The target is a DUF2188 domain-containing protein from Mycobacteriaceae.

Target sequence: MTTKWDVVVIEPTDPGITKPSDEELQATTIDGADEADARQIYADRLRATENRPHTAVQLRCEGRIIEHWPPR

Starting Fv, heavy (HC) and light (LC) chains each numbered sequentially: VH: QVQLQESGPGLVKPSETLSLTCTVSGGSISNRYWSWIRQPPGKGLEWIGYIESSGSSNYNPSLKSRVTISVDTSKKQFSLKLSSVTAADTAVYYCARLKILYWGIAAGIWGQGTMVTVSS VL: QSALTQPASVSGSPGQSITISCTGTSSDIGGSYPVSWYQQHPGKAPKFMIYDDSDRPSGVSNRFSGSKSGNTASLTISGLQAEDEADYYCSSYTDSNHLAFGGGTKLTVL

The two are predicted to dock like this:
Amino acid sequence: MTTKWDVVVIEPTDPGITKPSDEELQATTIDGADEADARQIYADRLRATENRPHTAVQLRCEGRIIEHWPPR
Amino acid sequence: QVQLQESGPGLVKPSETLSLTCTVSGGSISNRYWSWIRQPPGKGLEWIGYIESSGSSNYNPSLKSRVTISVDTSKKQFSLKLSSVTAADTAVYYCARLKILYWGIAAGIWGQGTMVTVSS
Amino acid sequence: QSALTQPASVSGSPGQSITISCTGTSSDIGGSYPVSWYQQHPGKAPKFMIYDDSDRPSGVSNRFSGSKSGNTASLTISGLQAEDEADYYCSSYTDSNHLAFGGGTKLTVL
Repeated sequence: MTTKWDVVVIEPTDPGITKPSDEELQATTIDGADEADARQIYADRLRATENRPHTAVQLRCEGRIIEHWPPR
Repeated sequence: QVQLQESGPGLVKPSETLSLTCTVSGGSISNRYWSWIRQPPGKGLEWIGYIESSGSSNYNPSLKSRVTISVDTSKKQFSLKLSSVTAADTAVYYCARLKILYWGIAAGIWGQGTMVTVSS
Repeated sequence: QSALTQPASVSGSPGQSITISCTGTSSDIGGSYPVSWYQQHPGKAPKFMIYDDSDRPSGVSNRFSGSKSGNTASLTISGLQAEDEADYYCSSYTDSNHLAFGGGTKLTVL
């Protein structure tokens, strides 16, 4: 059996929301075919979020967060 | 406004499987995290686990061998099965929608809770 | 993961301020993972009071405030009222993707 790798994009459900305390975030999971593919997806999404507020990207292995942007 | 309602049998015999359903109304089920949390009488809250709308799940290690959480997006429902129950599993069971944060989660929306008693 | 430590009980008089502590480790609170707080009256579901250390959901009074320093998070209730008498739970996300809860604190208003 192969190890599951995926990428999660966390972003606002309503792109017009500006109030921090009421903002709803959603999570979209993108499966990688393997680790290398997932790391490429992560890198691509990292670049795509460079200019988007209220967005985070996670690289996961078997559900554990391996990388997170923004950094802690 | 999102609402959550627990349903299922309030009495389960030892060694059998506890089975609960949470029905979601007033919101989308997609791209969310759905959780079960329980509270034995007179005791604190214990996180059981959550499921992502995509079907990926994460369970409390102390319970993971006995727990299955499932989601049915077409019915706007998610469920808990807890196998091989004992008296220690007697608790109020809450379903919850998790609030997604940049660095984690929190239990944002709670159901009313349903009491499940494990007894002969 | 590790349980979060709360005092078993605290008490205060109407109008006073009280603080409830919640202590964890570097795997949760100390690792900059978000803390949330819940209020529970007897027989009721927990109510979402504070998330992301200090943010209040819509409808929660500004008498409730949260803070965090090192391994310890705090919930402060100012202008204490009789209806604040309840159990209070802290919670933190962890580095193993768990949602950890504290043992709860019973607040008595005298």

The structures are all models, so every effect on binding is a prediction rather than a measurement.

Round one combines HC Y33H and K99L with LC G31V and S58V. HC Tyr33 rests on target Ala27, HC Lys99 hydrogen-bonds to the Glu23 backbone, LC Gly31 grazes Arg72, and LC Ser58 hydrogen-bonds to Asp22. The predicted affinity falls far below that of the starting design, which remains the template. No reliable complex emerges, though stripping polar groups from beside an acidic target loop may contribute.

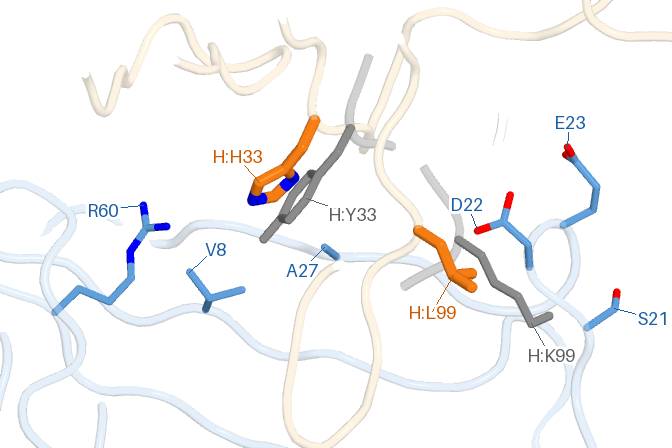
HC Y33H and K99L near target Glu23 and Ala27, with old side chains gray, new ones orange and target residues blue. Each close-up shows one of several predicted models, with close polar atoms joined by dashes; the text counts only contacts that most of the models share.

Round two tries HC N31D, I100V and W103M with LC Y51E. HC Asn31 hydrogen-bonds to target Gln26 and the Ala27 backbone, and HC Ile100 lies against Ile10 and Leu25 through Ala27. HC Trp103 covers His68 and Pro70 through Arg72, while LC Tyr51 bonds to the Ser21 backbone. The combination is predicted to be strongly unfavorable. The binding mode is uncertain, but smaller side chains could leave both packing sites underfilled.

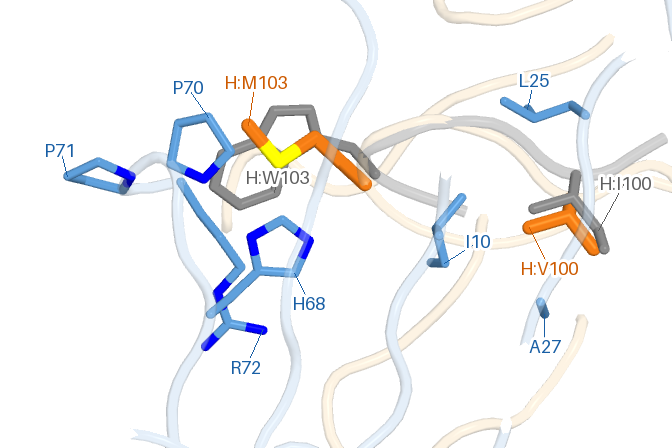
HC W103M and I100V with target Ile10, Leu25, His68 and Pro70.

Round three pairs HC I100V, at the Ile10 and Leu25 patch of the target, with HC Y102K. HC Tyr102 contacts target Leu25 and His54 through Ala56, hydrogen-bonding to His54 and, through its backbone, to His68. All told, the variant is expected to bind more weakly. Again the model cannot place it, though a charged lysine seems ill suited to a partly nonpolar site.

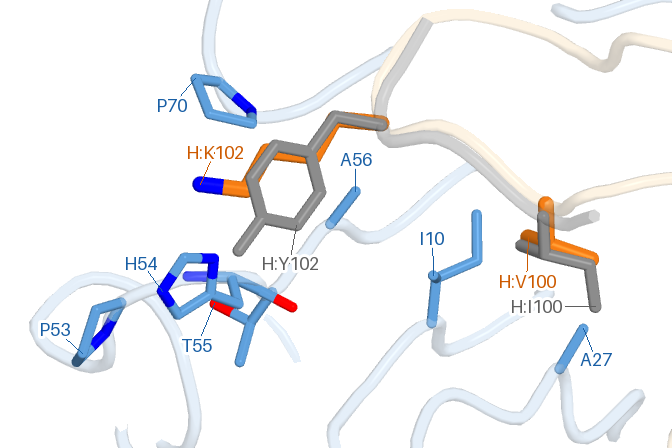
HC Y102K and I100V with target Ile10, Ala27, His54 and Ala56.

Round four makes HC N31H, where asparagine bonds to target Gln26 and Ala27, and HC W103Y, where tryptophan spans His68 and Pro70 through Arg72. The predicted affinity exceeds the template's, and both mutations are carried forward. HC His31 keeps the backbone pairing with Ala27, gives up the Gln26 hydrogen bond and gains one to Thr28. HC Tyr103 still lies against His68 and Arg72, so a smaller ring apparently suffices. Either change could account for the gain.

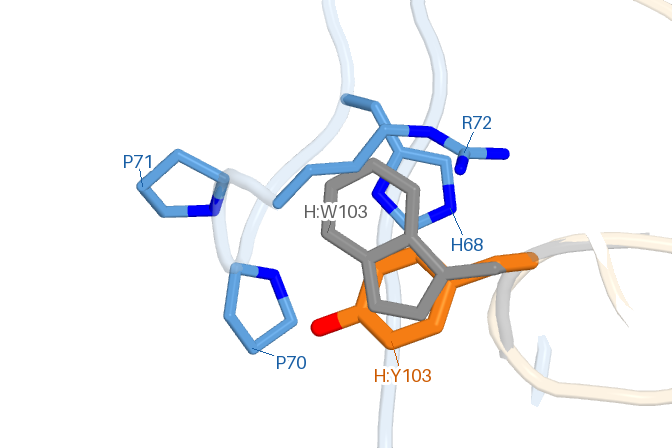
HC W103Y with target His68, Pro70, Pro71 and Arg72.

Round five brings HC Y102I and LC Y33D. HC Tyr102 fills the site by target Leu25 and Ala56, with hydrogen bonds to Glu23 and His54, and LC Tyr33 leans on Arg72. The computed effect is favorable, and this becomes the template. HC Ile102 retains the packing and the backbone bond to His68, suggesting that tyrosine's polar contacts are dispensable. LC Asp33 forms a salt bridge with Arg72, and HC Tyr103 gains a hydrogen bond to the Pro71 backbone.

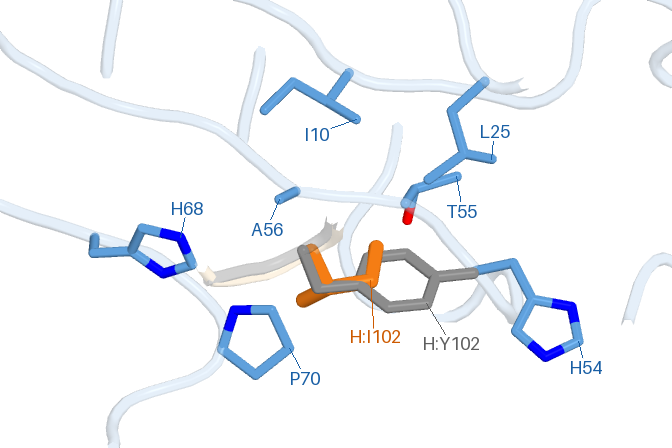
HC Y102I with target Leu25, His54, Thr55, Ala56 and His68.

Round six tests HC Y50Q and LC N97T. HC Tyr50 only brushes target Arg60, and LC Asn97 hydrogen-bonds to the Gly63 backbone. The variant is predicted to bind about as before, so the template stands. HC Gln50 makes no lasting contact, while LC Thr97 settles against Arg64 and LC Ser96 against Ile65, perhaps offsetting the lost bond.

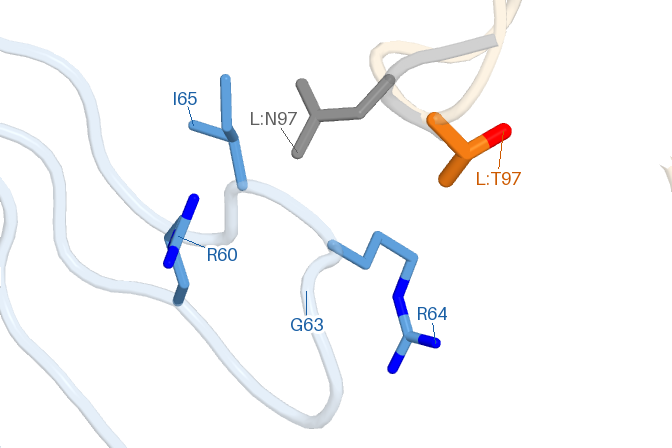
LC N97T with target Gly63, Arg64 and Ile65.

Round seven combines HC Y50A and S54M with LC D33Y and Y51F. LC Asp33 is paired with target Arg72, while HC Tyr50, HC Ser54 and LC Tyr51 skim Arg60, Thr29 and Ser21, respectively. The modeled affinity roughly equals the template's, and nothing is kept. LC Tyr33 contacts and hydrogen-bonds to Arg72, and the other new residues stay clear of the target. The salt bridge therefore looks replaceable.

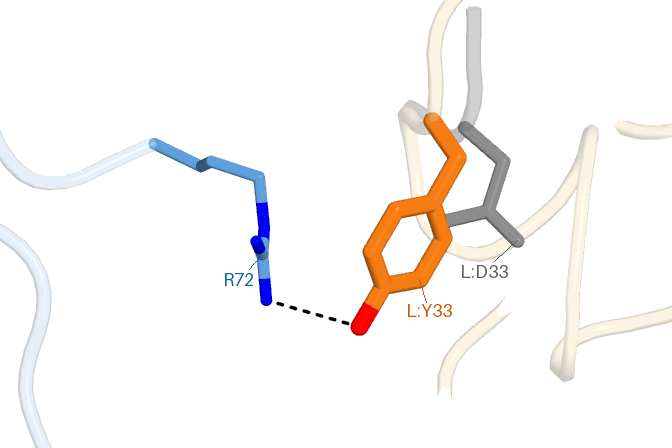
LC D33Y with target Arg72.

Round eight makes HC H31D, E52I and Y103W with LC D95G. HC His31 bonds to target Ala27 and Thr28, and HC Glu52 to Thr29 and, by a salt bridge, Arg60. HC Tyr103 sits along His68 and Pro70 through Arg72, and LC Asp95 grazes Arg64 and Ile65. The set is predicted to be highly unfavorable. There is no dependable structure to read, but leaving Arg60 without its acidic partner is one plausible cost.

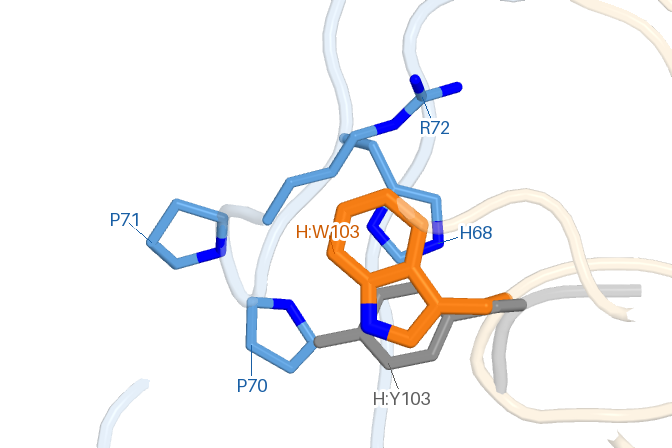
HC Y103W with target His68, Pro70, Pro71 and Arg72.

Round nine tries HC Y33E and I100L with LC G31R and N97V. HC Tyr33 and Ile100 both meet target Ala27, the isoleucine also reaching Ile10. LC Gly31 is just within reach of Arg72, and LC Asn97 bonds to Gly63. Overall, the variant is expected to bind far more weakly. HC Leu100 misses Ile10, HC Glu33 hardly meets Ala27, and HC His31 loses Thr28. LC Val97 disengages, and LC Arg31 adds little. Looser packing along the target strand is a likely cause.

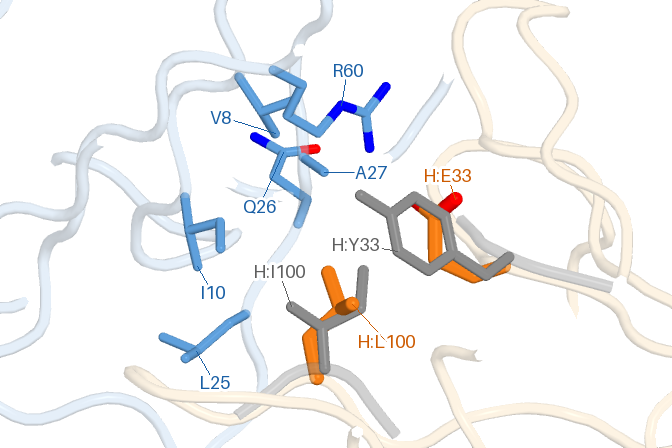
HC I100L and Y33E with target Ile10, Leu25, Gln26 and Ala27.

Round ten introduces HC H31N, S54G, I100Y and I102Y. HC His31 holds target Ala27 and Thr28, HC Ser54 brushes Thr29, and the isoleucines flank Leu25. The predicted affinity trails the template's by a wide margin. HC Tyr100 keeps the same neighbors, but HC Tyr102 leaves the Ala56 site for Pro70. HC Asn31 lacks the Ala27 backbone pairing, HC Gly54 makes no contact, and HC Arg97 switches from Glu24 to Glu23. Since HC Tyr102 fitted earlier, a second large ring nearby may be crowding it out.

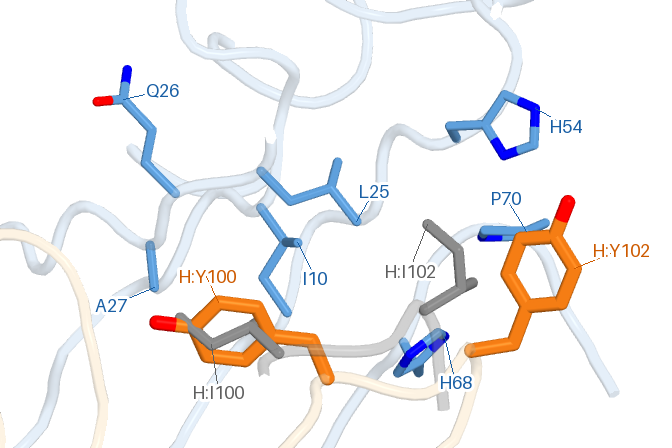
HC I102Y and I100Y with target Ile10, Leu25, His68 and Pro70.

Round eleven pairs HC I100N with Y103T, replacing the isoleucine against target Ile10 and Leu25 and the ring against His68 and Arg72. The computed effect is sharply unfavorable. The complex is poorly defined, but small polar side chains would presumably cover neither surface well.

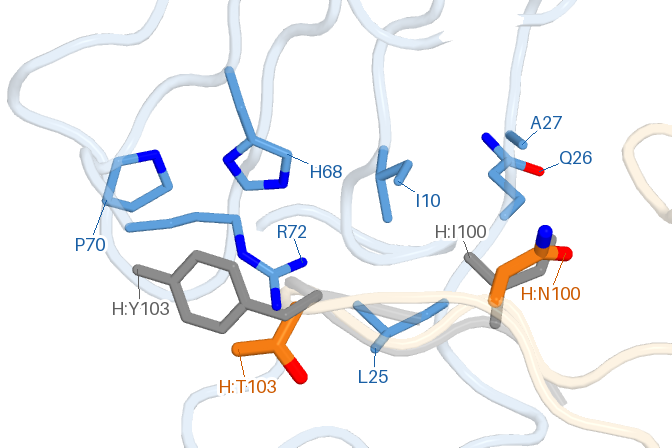
HC I100N and Y103T with target Ile10, Leu25, His68 and Arg72.

Round twelve makes HC R32A, E52T, I100F and I102Y. HC Arg32 lightly touches target Thr13 and Glu24 through Gln26, HC Glu52 engages Thr29 and Arg60, and the isoleucines share Leu25. Taken together, these are predicted to weaken binding greatly. No trustworthy arrangement appears, though crowding by paired aromatics and the loss of the Arg60 salt bridge are both candidates.

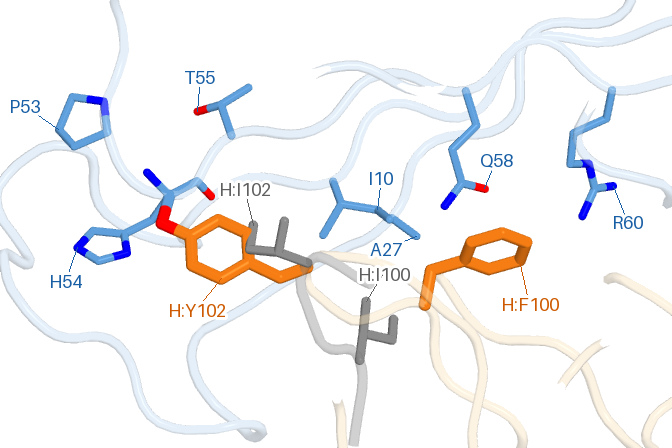
HC I102Y and I100F with target Ile10, Ala27, His54 and Thr55.

Round thirteen combines HC H31K, I105L and A107V with LC S96N. HC His31 contacts target Gln26 through Thr28, LC Ser96 grazes Arg64, and HC Ile105 and Ala107 have no stable target contact. The predicted affinity surpasses the template's, and all four are carried forward. HC Lys31 lies along Gln26 and Ala27, keeping the backbone pairing but losing Thr28. HC Ser54 now meets Thr29, as HC Glu52 loses its bond there. The other new residues stay off the target, and the contacts do not explain the gain.

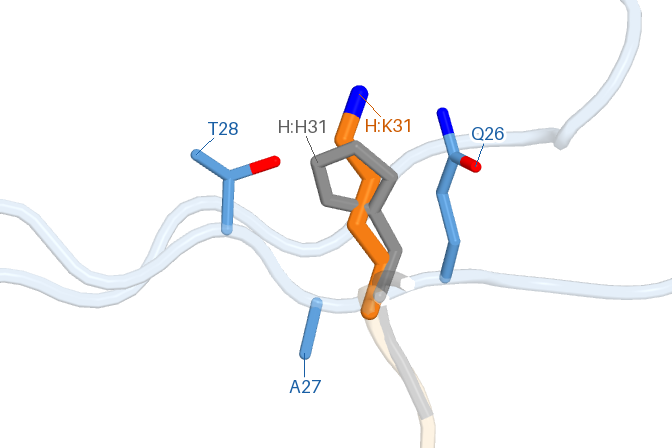
HC H31K with target Gln26, Ala27 and Thr28.

Round fourteen tests LC P57K and N97D, where proline skims target Asp22 and asparagine bonds to the Gly63 backbone. Essentially no effect is predicted, and the template stays. LC Lys57 finds no partner and LC Asp97 only brushes Gly63 through Ile65, so the Gly63 bond seems to matter little.

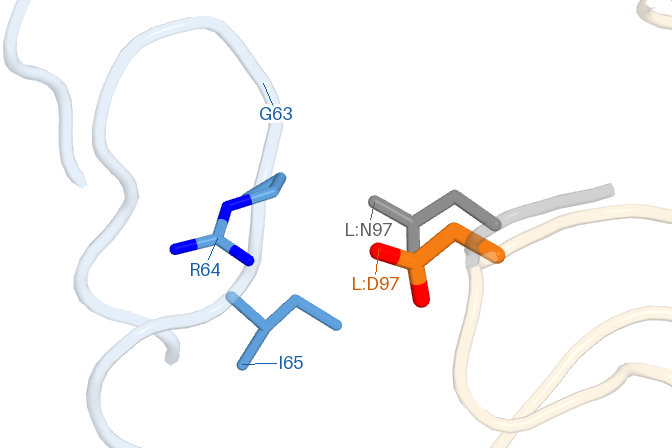
LC N97D with target Gly63, Arg64 and Ile65.

Round fifteen pairs HC L101P with LC N97D. HC Leu101 lightly touches target Ile10 and Leu25, and LC Asn97 again starts bonded to Gly63. All told, the variant is expected to bind much more weakly. The antibody shifts, with HC Pro101 meeting Ile10 and making a backbone bond to Gln58, and LC Asp97 forming a salt bridge with Arg64. HC Lys31 and Ile100 lose their packing against Ala27, and HC Arg97 trades Glu24 for Asp22 and Glu23. Because LC N97D was tolerated in the previous round, the likelier cause is proline reshaping CDR-H3.

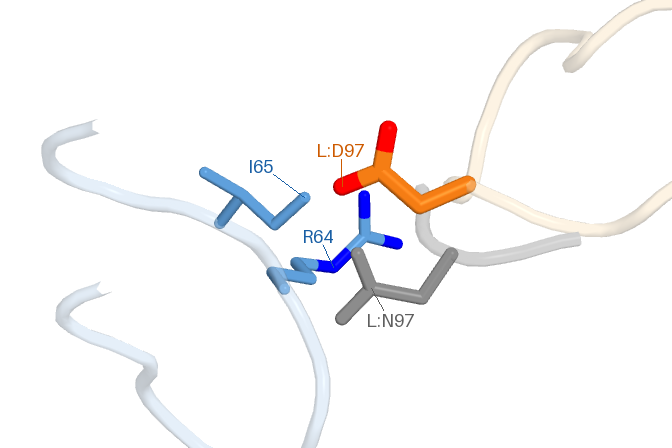
LC N97D with target Arg64 and Ile65, the old binder superimposed on the new pose.

Round sixteen makes LC S32E and S58N. LC Ser32 rests against target Arg72, and LC Ser58 hydrogen-bonds to Asp22 through both side chain and backbone. The modeled affinity about matches the template's, so neither is kept. LC Glu32 adds a salt bridge and a backbone bond to Arg72, while LC Asn58 retains only the side-chain bond to Asp22. The changes may cancel, or these probably exposed contacts may be worth little.

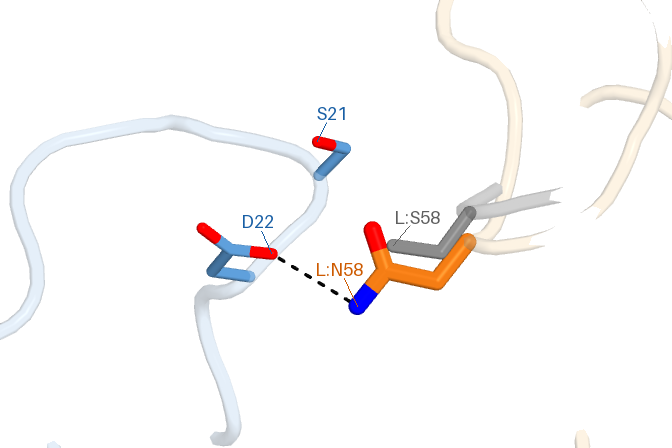
LC S58N with target Ser21 and Asp22.

The best design is the template from round thirteen, predicted to bind far better than the start and with a confidently modeled interface. It carries HC N31K, Y102I, W103Y, I105L and A107V, plus LC Y33D and S96N.

Final sequence: VH: QVQLQESGPGLVKPSETLSLTCTVSGGSISKRYWSWIRQPPGKGLEWIGYIESSGSSNYNPSLKSRVTISVDTSKKQFSLKLSSVTAADTAVYYCARLKILIYGLAVGIWGQGTMVTVSS VL: QSALTQPASVSGSPGQSITISCTGTSSDIGGSDPVSWYQQHPGKAPKFMIYDDSDRPSGVSNRFSGSKSGNTASLTISGLQAEDEADYYCSSYTDNNHLAFGGGTKLTVL

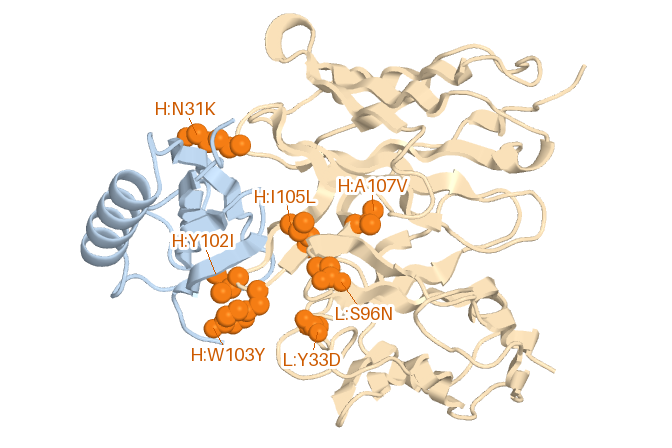
The final complex, target pale blue and binder pale orange, with side chains that differ from the start as orange spheres.

The predictions favor an interface centered on CDR-H3, although mutations always came in groups and individual roles are inferred. HC Ile100 covers target Ile10 and Leu25 through Ala27, and every variant replacing it fares worse. HC102 suits a compact hydrophobe against Leu25 and His54 through Ala56, with its backbone bonded to His68. HC103 suits an aromatic, preferably tyrosine, against His68 and Arg72.

Around that core, the models favor backbone pairing between HC31 and target Ala27, which asparagine, histidine and lysine all allow, with HC Tyr33 alongside. They also favor complementary charges, HC Glu52 for Arg60 and HC Arg97 and Lys99 for Glu24. The LC contacts are more forgiving, and extra salt bridges there bring no clear predicted benefit; even the one from LC Asp33 is not a steady feature of the final model. The changes to avoid are proline at HC101, paired aromatics at HC100 and HC102, aspartate at HC31, and charged or small polar side chains at the central packing positions.